Designing a minibinder against acyl-CoA thioesterase from Eubacteriales

Target sequence: MEVKTQKDSYTVMTELVLSSHVNGSGRLFGGQLMSWMDIAGAICAKRHANCEVVTASAHQLEFFNPALPNDIIIITAEIYNVGRTSMKVHVNVSVEEYGKDRNKTIKTCSAVFVYVAIDKDGIKHQVPKLRLEDGTVLGKSE

Starting binder sequence: SEEELEEAKQKFLEGAAHVIDWYEAFEVQKELKKVKSMEELEELAEEVIKRYGLSDEEVEEIRRIMRQ

Here is the predicted structure of the unmutated complex.
Amino acid sequence: MEVKTQKDSYTVMTELVLSSHVNGSGRLFGGQLMSWMDIAGAICAKRHANCEVVTASAHQLEFFNPALPNDIIIITAEIYNVGRTSMKVHVNVSVEEYGKDRNKTIKTCSAVFVYVAIDKDGIKHQVPKLRLEDGTVLGKSE
Amino acid sequence: SEEELEEAKQKFLEGAAHVIDWYEAFEVQKELKKVKSMEELEELAEEVIKRYGLSDEEVEEIRRIMRQ
Repeated sequence: MEVKTQKDSYTVMTELVLSSHVNGSGRLFGGQLMSWMDIAGAICAKRHANCEVVTASAHQLEFFNPALPNDIIIITAEIYNVGRTSMKVHVNVSVEEYGKDRNKTIKTCSAVFVYVAIDKDGIKHQVPKLRLEDGTVLGKSE
Repeated sequence: SEEELEEAKQKFLEGAAHVIDWYEAFEVQKELKKVKSMEELEELAEEVIKRYGLSDEEVEEIRRIMRQ
């Protein structure tokens, strides 16, 4: 049984907020944001499962600070739990602070996405177990 | 129950976030923290639909997500 770590699938996406992403008031469309988050989470899940995945659900959605036109946003996805075929991924969105300390970001949004691995016939596919930093191994064989 | 209400509030926020902008979602999130019953949630949902002028398609998208 294959065992993977969180680093094996950790995903960073970078996006620029463009005029096409905002409404007439200069506000980021929620659907666009959710799409970016889902894409980042799906990439993370595909890297863990090494196969196709489908989005099952999103949970714990929380909004903190806004993203504005011309902001650079950093979207991170980290797997934190797995079942037999399912994967739970933390997705965080932050704004990169412009022209200053490159390591400063401002938290914008977070959620948990659940993905299910599937084979080419659309049948649920078993995923690797997940080893955490403390040595805990998560996942089910049956 | 409190768990069912909190789950419904999160499902509503998730659904609404697909069809409204970030600032609107942030405001709905704040209002949802004050909701203490399913009746209050329904009242807020009706207000959100009117306030942001959601189309029938957008409303159905919210309902679809809430059914998941």

All structures and outcomes here are computed predictions rather than measurements.

Trial 1. Problem: The starting binder is our baseline, and we change A to I at position 17, Y to L at position 23 and Q to N at position 68. A17 touches target G31, M34 and F63, Y23 meets target R27 and P66, and Q68 grazes the target. What is the expected effect? Solution: Expected to diminish binding. No reliable complex emerges. Isoleucine may crowd the site, but the replacements cannot be judged separately.

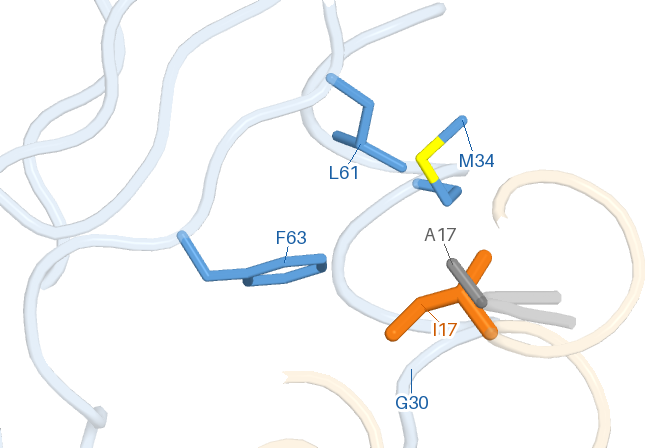
A to I at position 17 near target G30, M34, L61 and F63, with the old side chain gray, the new orange and target residues blue. Only one of the repeated predictions is pictured each time, with dashes for its possible hydrogen bonds; the text goes by what most predictions agree on, which may be fewer bonds.

Trial 2. Problem: Take Q to F at position 10, K to A at position 11 and W to H at position 22. Q10 hydrogen-bonds to the backbone of target Q60 and L61, K11 has no lasting contact, and W22 rests against target L33, F63 and P66. Does binding improve, suffer or hold? Solution: It likely suffers, and the binder's placement becomes uncertain. Phenylalanine cannot make glutamine's side-chain hydrogen bonds, and polar histidine may suit its greasy surroundings poorly.

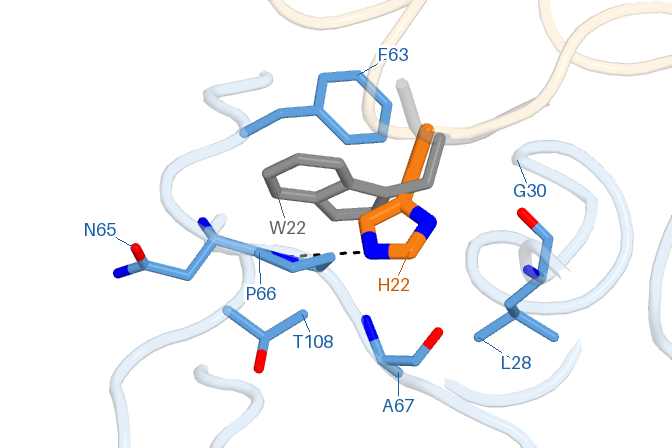
W to H at position 22 near target L28, F63 and P66.

Trial 3. Problem: Try L to P at position 13, E to K at position 14 and A to I at position 17. The old residues touch target L61 and F63, A58, and M34 and F63, respectively. Is the binder likely stickier? Solution: No, likely less sticky, with no dependable pose. Proline lacks the backbone NH a helix needs, so it may disrupt the first helix.

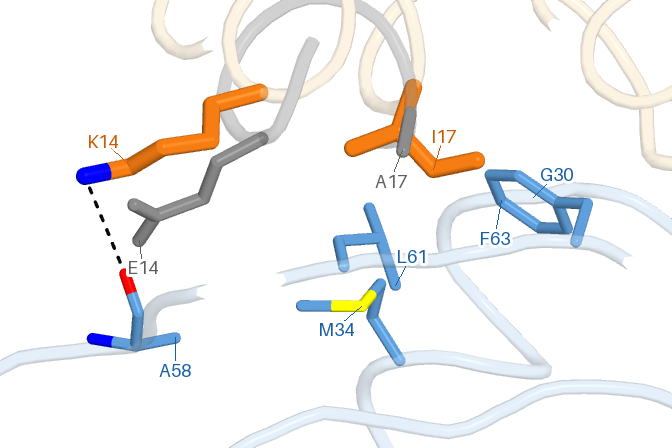
A to I at position 17 and E to K at position 14 near target M34, A58 and L61.

Trial 4. Problem: Consider K to R at position 11, L to A at position 13 and F to Y at position 26. K11 is clear of the target, L13 meets target L61 and F63, and F26 meets target F63 and F64. What should we expect? Solution: Weaker predicted binding, without a credible complex. Shortening leucine may sacrifice hydrophobic contact, and tyrosine's hydroxyl may be awkward to accommodate.

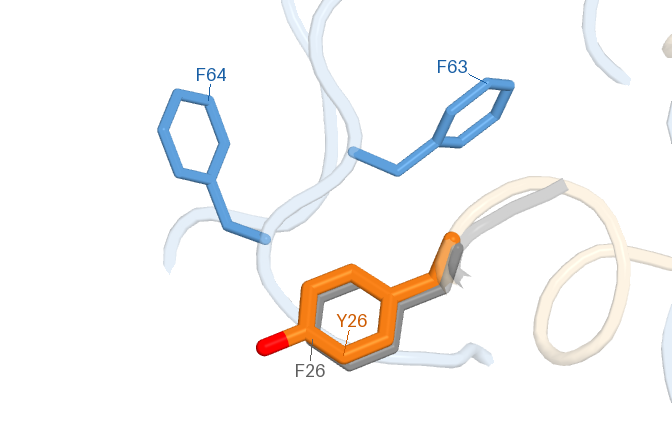
F to Y at position 26 beside target F63 and F64.

Trial 5. Problem: Now make L to M at position 13, E to H at position 24 and A to P at position 25. Binder L13 and A25 both touch target F63, while E24 brushes target R27. Estimate the effect. Solution: This likely impairs binding, and the pose is unresolved. Proline may distort the second helix where it faces F63.

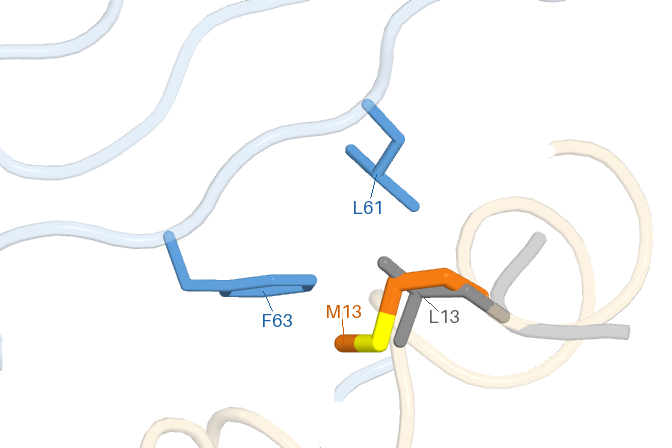
L to M at position 13 near target L61 and F63, with the variant laid onto the earlier pose.

Trial 6. Problem: Take E to M at position 14, where glutamate lies against target A58. Will the binder be stickier? Solution: Yes, likely far stickier, and this becomes the baseline. Methionine reaches target H59 and L61 as well as A58, although binder A17 loses its backbone hydrogen bond to target G31. A flexible, nonpolar chain probably suits this patch better than a charge, which is costly to shield from water.

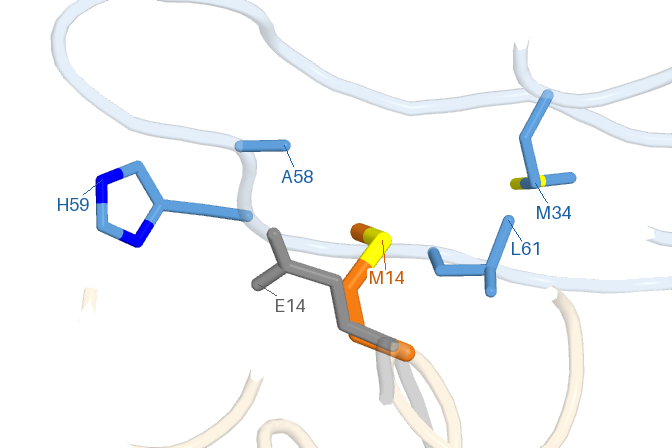
E to M at position 14 near target A58, H59 and L61.

Trial 7. Problem: Try M to E at position 14, Y to F at position 23 and K to E at position 34. M14 covers target A58, H59 and L61, Y23 touches target R27 and P66, and K34 has no regular partner. What is the expected effect? Solution: Expected to diminish binding greatly, leaving no trustworthy pose. Undoing the previous gain is the probable cause.

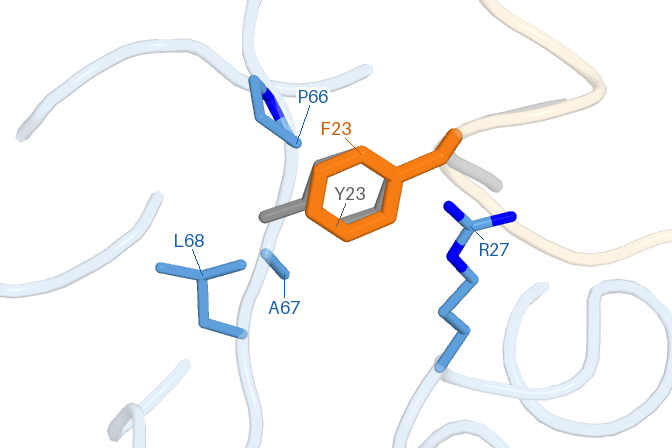
Y to F at position 23 near target R27 and P66.

Trial 8. Problem: Consider A to V at position 17, Y to H at position 23 and Q to T at position 29. A17 touches target M34 and F63, Y23 meets target R27 and P66, and Q29 hydrogen-bonds to the backbone of target F63. Does binding rise, fall or hold? Solution: It likely rises, and all three enter the baseline. V17 adds contact with target G30 and L61 and regains the backbone bond to G31. H23 keeps only R27, T29 makes just light contact, and binder K33 forms a salt bridge with target E62. Valine may fill spare room, though its contribution is not isolated.

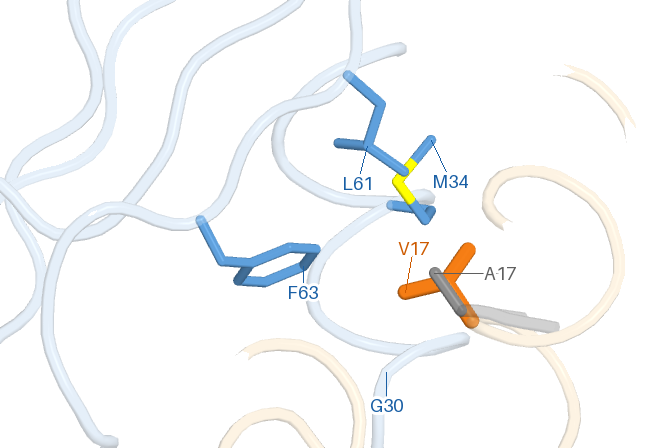
A to V at position 17 among target G30, M34, L61 and F63.

Trial 9. Problem: Make A to L at position 25, F to A at position 26 and I to V at position 65. A25 touches target F63, F26 spans the target loop from F63 to P66, and I65 is off the interface. Is this stickier? Solution: No, likely far less sticky. L25 still meets F63, but A26 misses target N65 and P66, and binder I20 loses its backbone bond to target G30. Losing the ring and enlarging its neighbour may unseat the binder.

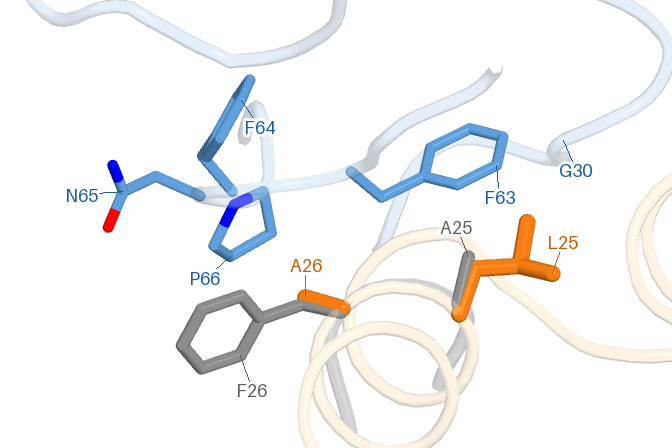
F to A at position 26 and A to L at position 25 near target F63 through P66.

Trial 10. Problem: Take Q to N at position 10, M to N at position 14 and E to R at position 24. Q10 bonds to the backbone of target Q60 and L61, M14 touches target A58 and L61, and E24 pairs with target R27. What do you expect? Solution: Much weaker predicted binding, with no settled pose. Asparagine may be too short at 10 and too polar at 14, while arginine could repel R27.

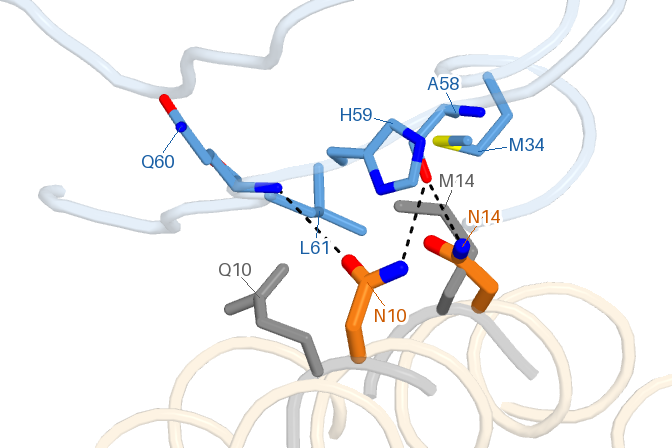
Q to N at position 10 and M to N at position 14 near target A58 through L61.

Trial 11. Problem: Try F to A at position 26 alone, where the ring lies along target F63 to P66. Estimate the effect. Solution: It likely impairs binding severely, and no reliable complex forms. This replacement suffices for a large loss, probably because a methyl group cannot cover the loop as the ring does.

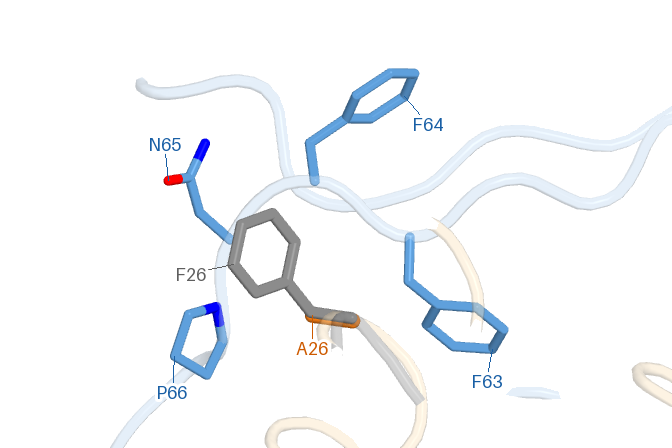
F to A at position 26 beside target F63, F64, N65 and P66.

Trial 12. Problem: Consider L to F at position 13, M to A at position 14 and I to V at position 20. L13 and M14 share target L61, and I20 bonds through its backbone to target G30. Is the binder stickier? Solution: No, likely far less sticky, and its position is uncertain. Alanine probably lacks methionine's reach, though the other replacements may contribute.

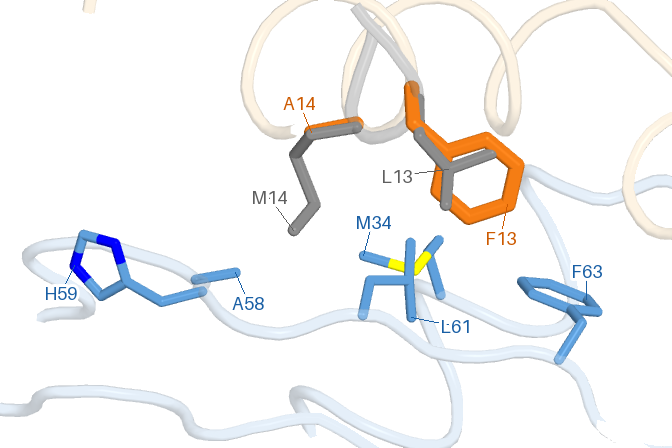
M to A at position 14 and L to F at position 13 near target A58, L61 and F63.

Trial 13. Problem: Make W to V at position 22, H to D at position 23 and E to R at position 46. W22 touches target L28, L33, A67, I73, V95 and T108, H23 meets target R27, and E46 has no steady partner. What is the expected effect? Solution: Expected to enhance binding, so all three join the baseline. V22 keeps the backbone bond to target L28 and nestles against L28, L33 and F63. D23 touches R27 and P66 and hydrogen-bonds to the backbone of target A67 and L68. R46 stays clear. The smaller valine may let aspartate reach the loop, but credit belongs to the group.

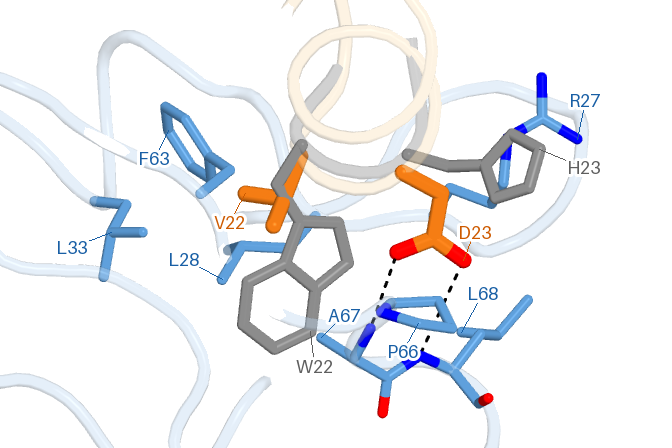
W to V at position 22 and H to D at position 23 near target L28, L33, A67 and L68.

Trial 14. Problem: Take E to R at position 7, A to L at position 25 and K to R at position 30. Only A25 consistently touches the target, at F63. Does binding improve, suffer or hold? Solution: It likely suffers greatly. L25 keeps that contact and neither arginine finds one, but binder V17 loses target L61 and D23 loses its bond to target L68, while gaining a salt bridge to R27. As in trial 9, leucine may wedge the surfaces apart.

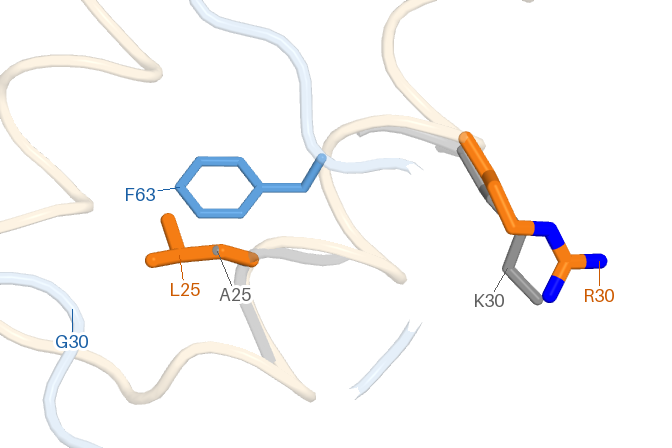
A to L at position 25 and K to R at position 30, with target G30 and F63.

Trial 15. Problem: Try V to F at position 17, D to N at position 21 and F to L at position 26. V17 sits among target G30, M34, L61 and F63, D21 bonds to target N23 and R27, and F26 covers target F63 to P66. Is this stickier? Solution: No, likely far less sticky, with no convincing pose. Crowding at 17, a lost charge at 21 and a lost ring at 26 could each contribute.

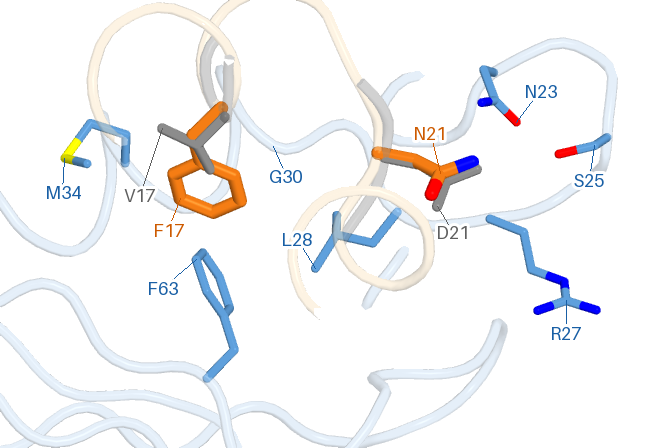
V to F at position 17 and D to N at position 21 near target N23, R27, M34 and F63.

Trial 16. Problem: Consider D to G at position 23, E to K at position 24 and T to D at position 29. D23 bonds to target A67 and L68, E24 pairs with target R27, and T29 touches target F63. What should we expect? Solution: Little predicted change, so the baseline stands. G23 and K24 only skim the target, while D29 hydrogen-bonds to the backbone of F63. The lost bonds may matter little, or the new one may compensate.

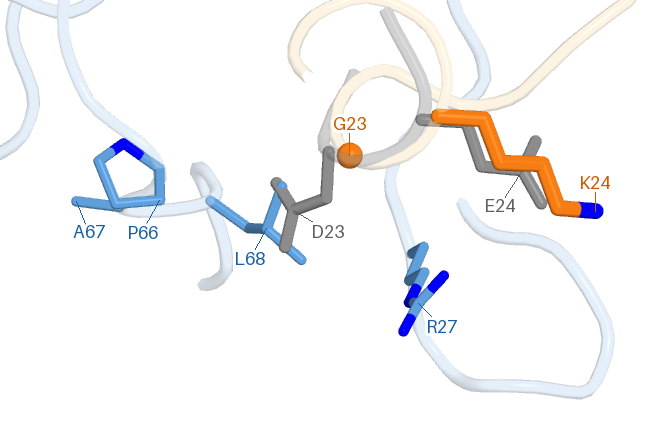
D to G at position 23 and E to K at position 24 near target R27, A67 and L68.

The best design comes from trial 13, with a confidently modelled interface and predicted binding far better than the start: SEEELEEAKQKFLMGAVHVIDVDEAFEVTKELKKVKSMEELEELAREVIKRYGLSDEEVEEIRRIMRQ

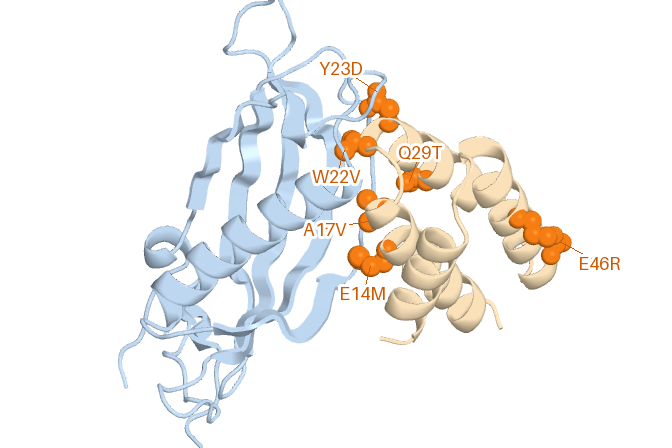
The final complex, with the target pale blue, the binder pale orange and side chains that differ from the start as orange spheres.

What does this target want? The predictions favor nonpolar coverage of its surface around L61 and F63. The firmest evidence supports methionine at binder position 14, against target A58 to L61, and phenylalanine at 26, along target F63 to P66. Grouped replacements suggest valine at 17 and 22, leucine at 13 and a small alanine at 25.

The favored design also uses binder Q10 to bond with the target backbone at Q60 and L61, D21 to pair with target R27, and the backbones of V17, I20 and V22 to bond with target G31, G30 and L28. Binder positions 23, 24 and 29 appear more forgiving. The predictions discourage charged or short residues at 14, alanine at 26 and, less certainly, residues larger than valine at 17, leucine at 25 and proline in the contacting helices.